Scientist: How does a pair of helices grip a surface that mixes greasy side chains, exposed backbone and charged groups? That is the problem posed by this target, a transcriptional regulator with an XRE-family HTH domain from Lachnospiraceae.

The target sequence is: MENAVNRRILELCKERGYTVYRLSSLSGIPTSTITSILKRNNAPTIPTLQKICQALDLTLAQFFSQGFDTLTPSQSEYLEEFTRLNPHERELVLAYIRGITDARSGNEKSSKTSSRKKSKE

The starting minibinder is: SLREELERHERRAQELLDELMEKHEEFIEQIEEIKEQIGRGPSRKLIRKLRRVQRKMRKIKDKLVKEIEEELREIKKIKKAL

Colleague: It has to cover nonpolar surface without leaving buried polar groups unpaired. All the structures and outcomes here are computed, and none is measured. Each round modifies the baseline, meaning the best design so far.

Scientist: What does A13L+Q14R do to the starting binder?

Colleague: It ranks far worse. In the binder's first helix, Ala13 grazes target Ile46, while Gln14 lies against target Thr45 and hydrogen-bonds to the Ile46 backbone. The variant cannot be placed with confidence. Leucine may crowd the site, or arginine may spoil the hydrogen bond.

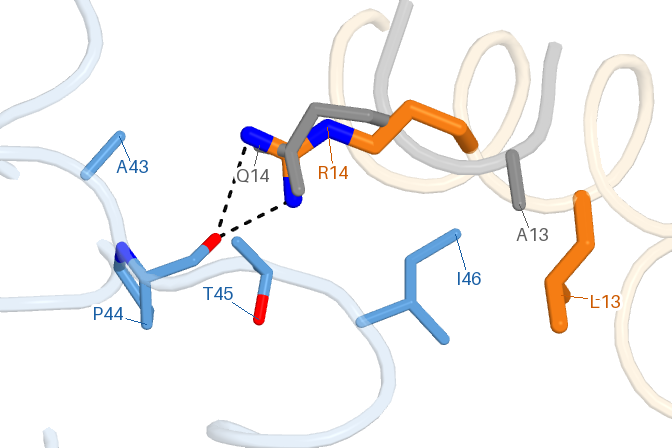
Q14R and A13L beside target Ala43, Pro44, Thr45 and Ile46, with old side chains gray, new ones orange and target residues blue. The close-ups each come from a single predicted structure, whose polar contacts are dashed; the text goes by what most predictions agree on, which may be fewer bonds.

Scientist: And S43Q+I47Y, on the second helix?

Colleague: That pair ranks worse. Binder Ser43 only brushes target Arg90, but Ile47 rests on target Leu79 and Thr83. No reliable pose emerges, so it is only an inference that tyrosine is too bulky there.

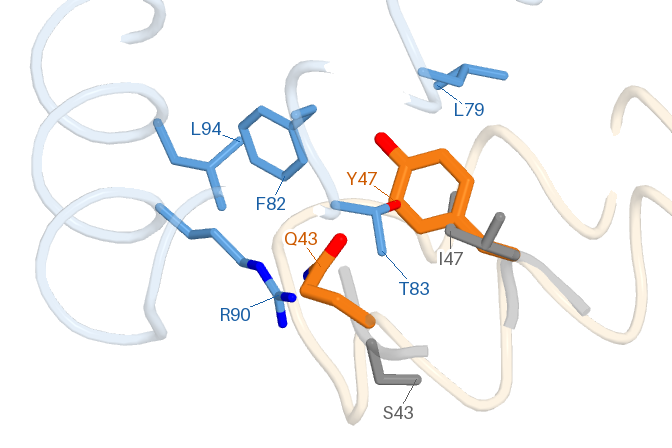
I47Y and S43Q laid onto the earlier pose, near target Leu79, Phe82, Thr83 and Arg90.

Scientist: How does M21K+K35R fare?

Colleague: Far worse than the baseline. Binder Met21 nestles against target Val5 and Ala43, whereas Lys35 hardly reaches target Leu71. The new contacts are uncertain. Burying a charge is costly, which makes Lys21 the likelier culprit.

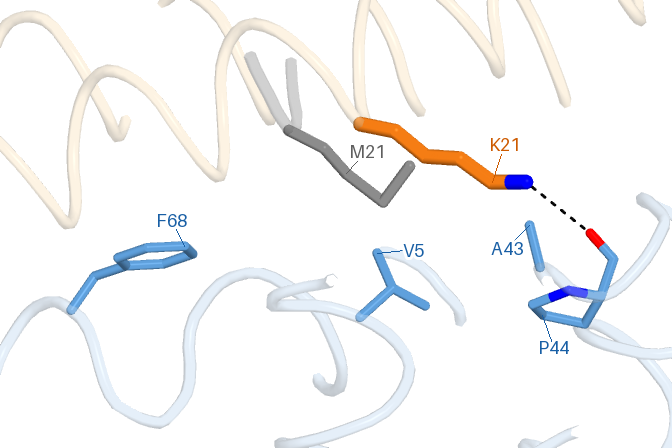
M21K with target Val5, Ala43, Pro44 and Phe68.

Scientist: What about L20A alone?

Colleague: It ranks worse. Binder Leu20, in the first helix, leans on the rings of target Phe64 and Phe68. The variant has no dependable pose, but alanine's methyl group is probably too short to cover them.

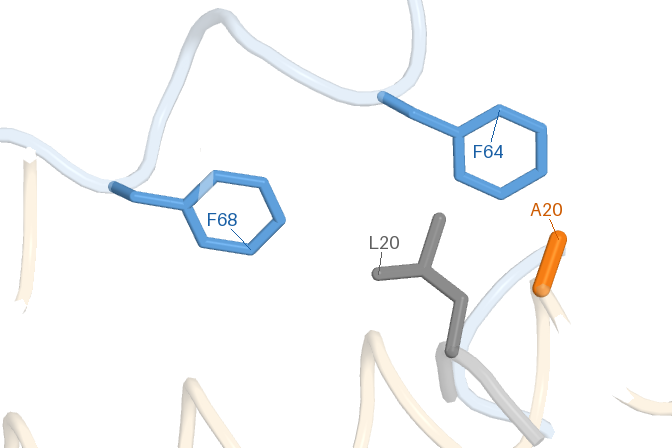
L20A beside target Phe64 and Phe68.

Scientist: What comes of E25Y+L72I?

Colleague: The design ranks worse. Binder Glu25 skims target Glu2, Asn3 and Ala4, and Leu72 meets target Gln50. The variant's placement is unclear. Tyrosine may fit poorly, or isoleucine, which branches close to the backbone, may suit the helix less than leucine.

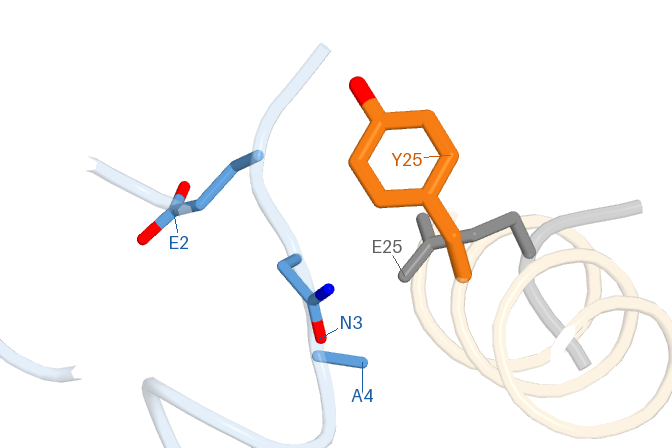
E25Y near target Glu2, Asn3 and Ala4.

Scientist: And A13Y+Q54E?

Colleague: This round ranks far worse. A large ring replaces binder Ala13 beside target Ile46, and an acid replaces Gln54, which touches target Leu71. Without a trustworthy pose, crowding and misplaced charge are both plausible. Both enlargements of Ala13 fare badly, though neither comes alone.

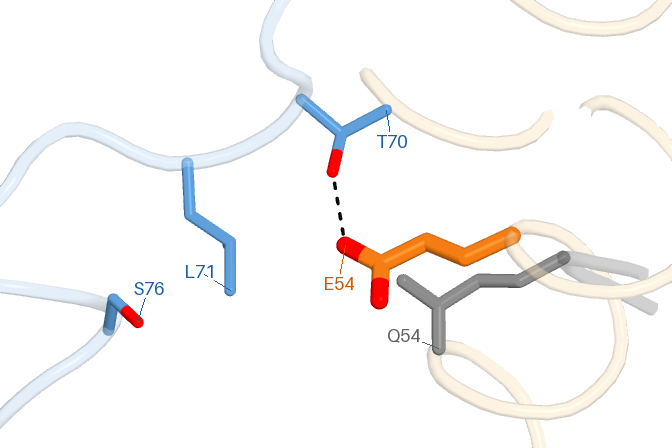
Q54E with target Thr70, Leu71 and Ser76.

Scientist: What happens with H24Y+S43I?

Colleague: It ranks better and becomes the baseline. Binder His24 touches target Ala4 and Phe68 and hydrogen-bonds to the Phe68 backbone; Tyr24 instead lies against Ala4, Val5 and Phe64. Binder Ile43 reaches target Leu79 and Glu80, where serine only grazes Arg90.

The pose also shifts. Binder Met21 gains target Pro44 and Phe64, and Glu25 settles against Ala4, while binder Ile31, Pro42 and Ile47 lose Thr70, Phe82 and Leu79, respectively. Better nonpolar coverage may explain the gain, but neither substitution can claim it alone.

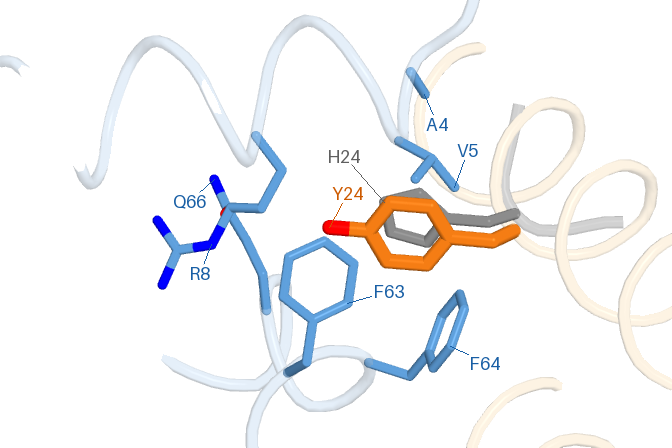
H24Y, with the old binder laid onto the new pose, near target Ala4, Val5, Phe64 and Gln66.

Scientist: From there, what does E32D+K61D do?

Colleague: It ranks worse. Binder position 32 keeps its salt bridge to target Arg7. Binder Lys61 lies along target Phe64 and Phe68 and hydrogen-bonds to Ser65, but Asp61 retains only Phe64, suggesting that lysine's reach matters. Elsewhere, binder Ile47 regains target Leu79, but Met21 loses Phe64, and Ile43 and Arg44 lose their packing against Glu80.

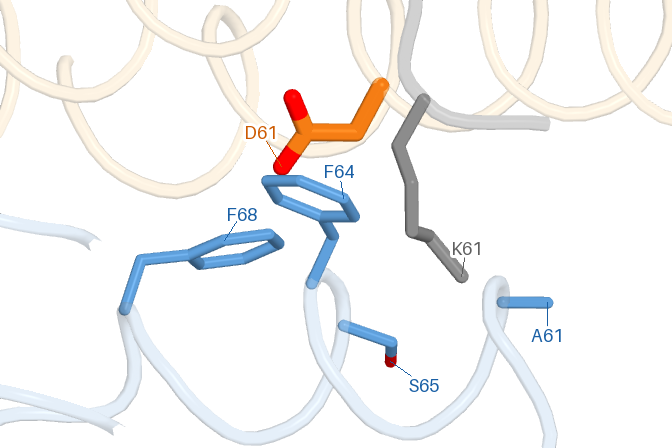
K61D beside target Ala61, Phe64, Ser65 and Phe68.

Scientist: Where does Q14S+Y24V rank?

Colleague: Far worse. Both binder side chains shrink, and no convincing pose remains. Serine may fall short of the target Ile46 backbone that Gln14 bonds to, and valine probably cannot span target Ala4, Val5 and Phe64 as a ring does.

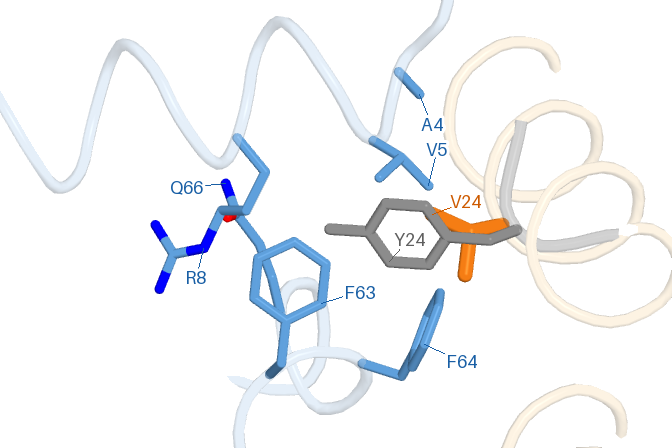
Y24V laid onto the earlier pose, near target Ala4, Val5, Phe64 and Gln66.

Scientist: What about M57Y?

Colleague: It ranks far better and is carried forward. Binder Met57, in the second helix, has no lasting contact with the target. Tyr57 rests on target Phe68 and hydrogen-bonds to the Phe64 backbone. This substitution stands alone, so it earns the credit. Tyrosine seems to suit the spot by offering both a ring for nonpolar surface and a hydroxyl for exposed backbone.

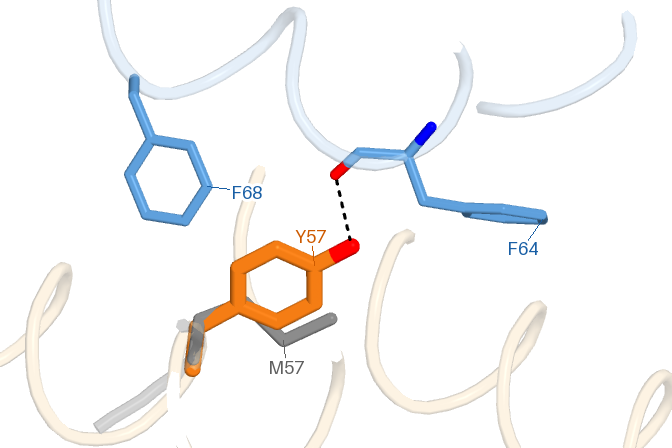
M57Y, with the old binder laid onto the new pose, beside target Phe64 and Phe68.

Scientist: And L72P?

Colleague: That one ranks worse. Binder Leu72 touches target Gln50, while Pro72 holds no steady contact. Proline also lacks the backbone hydrogen that helical bonding needs, so it may distort the second helix.

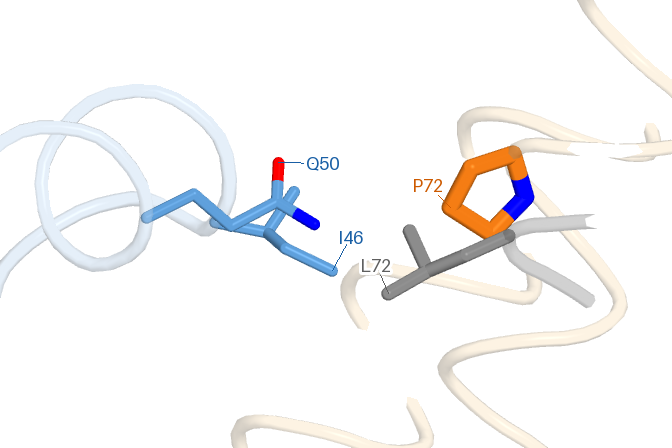
L72P near target Ile46 and Gln50.

Scientist: How does Y57V compare with the baseline?

Colleague: It ranks far worse. Valine has neither the ring that meets target Phe68 nor the hydroxyl to reach the Phe64 backbone, and the pose becomes uncertain. Since methionine also trails tyrosine, being hydrophobic is apparently not enough here.

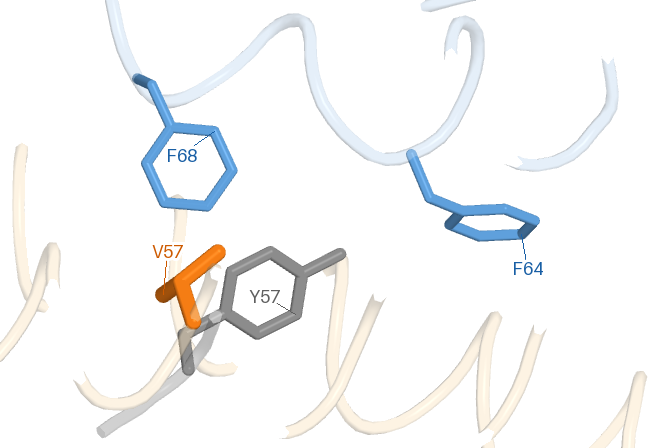
Y57V laid onto the earlier pose, beside target Phe64 and Phe68.

Scientist: What follows from I28V+V65K?

Colleague: A far worse ranking. Binder Ile28 covers target Ala4, and binder Val65 covers target Ala61. The new contacts cannot be trusted. Trimming the first may leave a gap, while lysine at the second may force a long, charged chain into a close nonpolar contact.

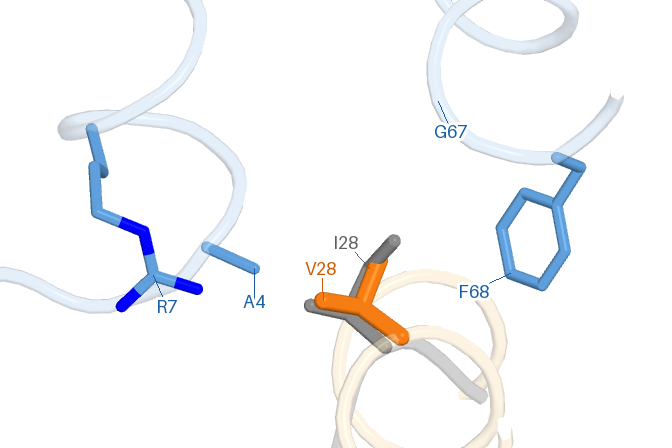
I28V with target Ala4, Arg7, Gly67 and Phe68.

Scientist: And Y24H+E25Q?

Colleague: The pair ranks better, giving a new baseline. Binder His24 keeps tyrosine's contacts with target Ala4, Val5 and Phe64 and adds a hydrogen bond to Gln66. Binder Glu25 lies against target Asn3 and Ala4, whereas Gln25 hydrogen-bonds to the Ala4 backbone. Binder Met21 loses target Pro44.

The new hydrogen bonds may explain the gain, though their shares are unknown. Histidine returns with different partners than it has in the starting design, so a residue's value probably depends on the pose around it.

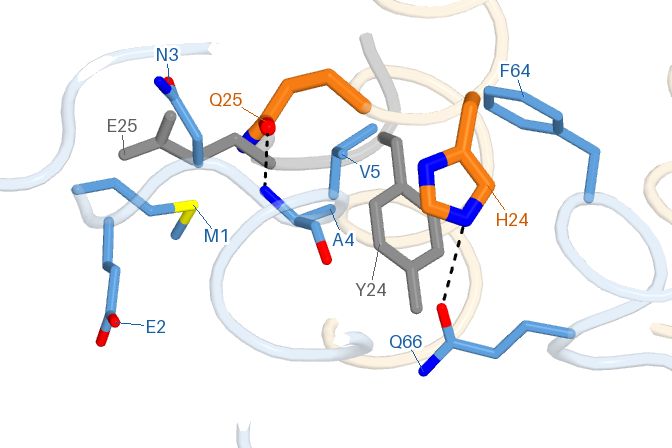
Y24H and E25Q near target Asn3, Ala4, Val5, Phe64 and Gln66.

Scientist: What does I28Q+Q54R do?

Colleague: It ranks far worse. Binder position 28 keeps target Ala4 but trades Gln66 for Phe68. Binder Gln54 hydrogen-bonds to the target Gly67 backbone and touches Phe68 and Thr70; Arg54 instead bonds to the Phe68 backbone and touches Asp69.

Elsewhere, binder Met21 gains target Pro44 and Ile31 gains Phe68, but His24 loses its bond to Gln66, Phe27 loses Gly67, and Ile43 loses Leu79. The fit around the target loop seems disturbed, although these exchanges do not fully explain so large a drop.

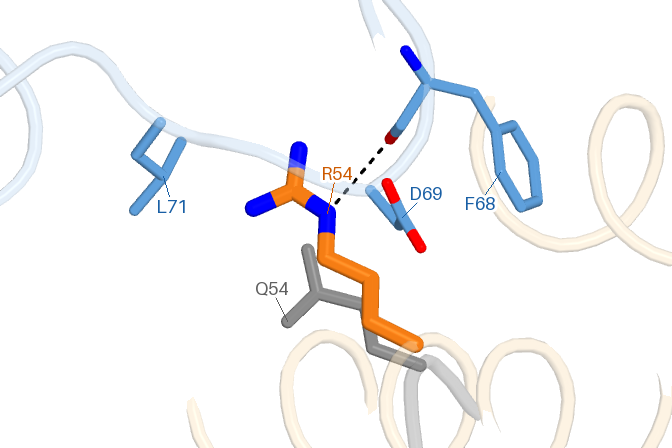
Q54R, with the old binder laid onto the new pose, near target Phe68, Asp69 and Leu71.

Scientist: How about F27L+R44K?

Colleague: It ranks worse. Binder Phe27 lies over target Gly67, and Arg44 presses against target Glu80 and forms a salt bridge with it. Neither replacement keeps a stable contact. Binder Ile43 also loses target Leu79, and Gln54 loses its bond to Gly67. These substitutions look conservative, but the flat ring and arginine's broad charged group may provide shapes that leucine and lysine cannot.

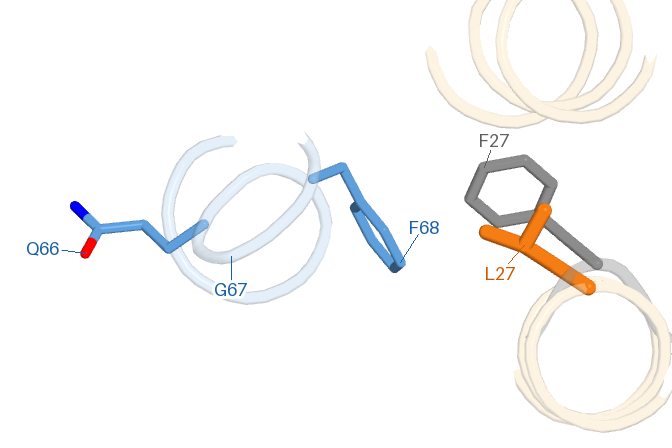
F27L beside target Gln66, Gly67 and Phe68.

Scientist: Which design is best overall?

Colleague: The one carrying E25Q+S43I+M57Y, with His24 restored. It ranks far better than the start, and its interface is predicted with confidence.

Its sequence is: SLREELERHERRAQELLDELMEKHQEFIEQIEEIKEQIGRGPIRKLIRKLRRVQRKYRKIKDKLVKEIEEELREIKKIKKAL

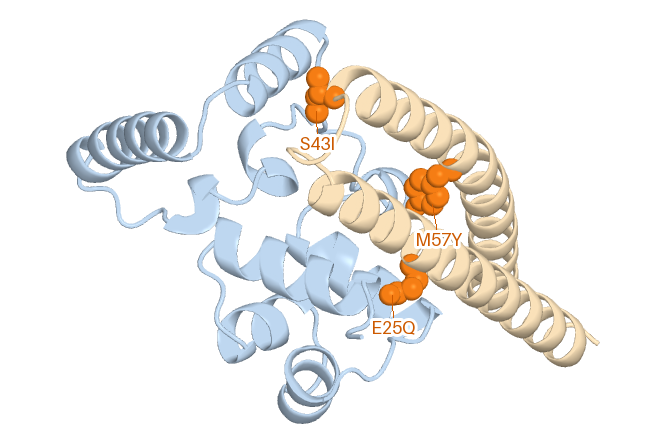
The final complex, with the target pale blue, the binder pale orange and side chains that differ from the start as orange spheres.

Scientist: So what does this target want from a binder?

Colleague: The predictions favor a nonpolar core around target Phe64, supplied by binder Leu17, Leu20 and Met21, with hydrogen bonds around it. The clearest preference is tyrosine at binder position 57, which meets both target Phe68 and the Phe64 backbone. Single substitutions also support leucine at 20 and 72.

The remaining evidence comes from paired substitutions and is less certain. On the binder, it favors rings at 24 and 27, glutamines that reach target backbone at 14, 25 and 54, nonpolar side chains at 28, 43 and 65, lysine at 61, and arginine at 44 facing target Glu80. The predictions disfavor shortening side chains that already reach the target, putting charge into nonpolar contacts, adding bulk at 13, and placing proline in the second helix.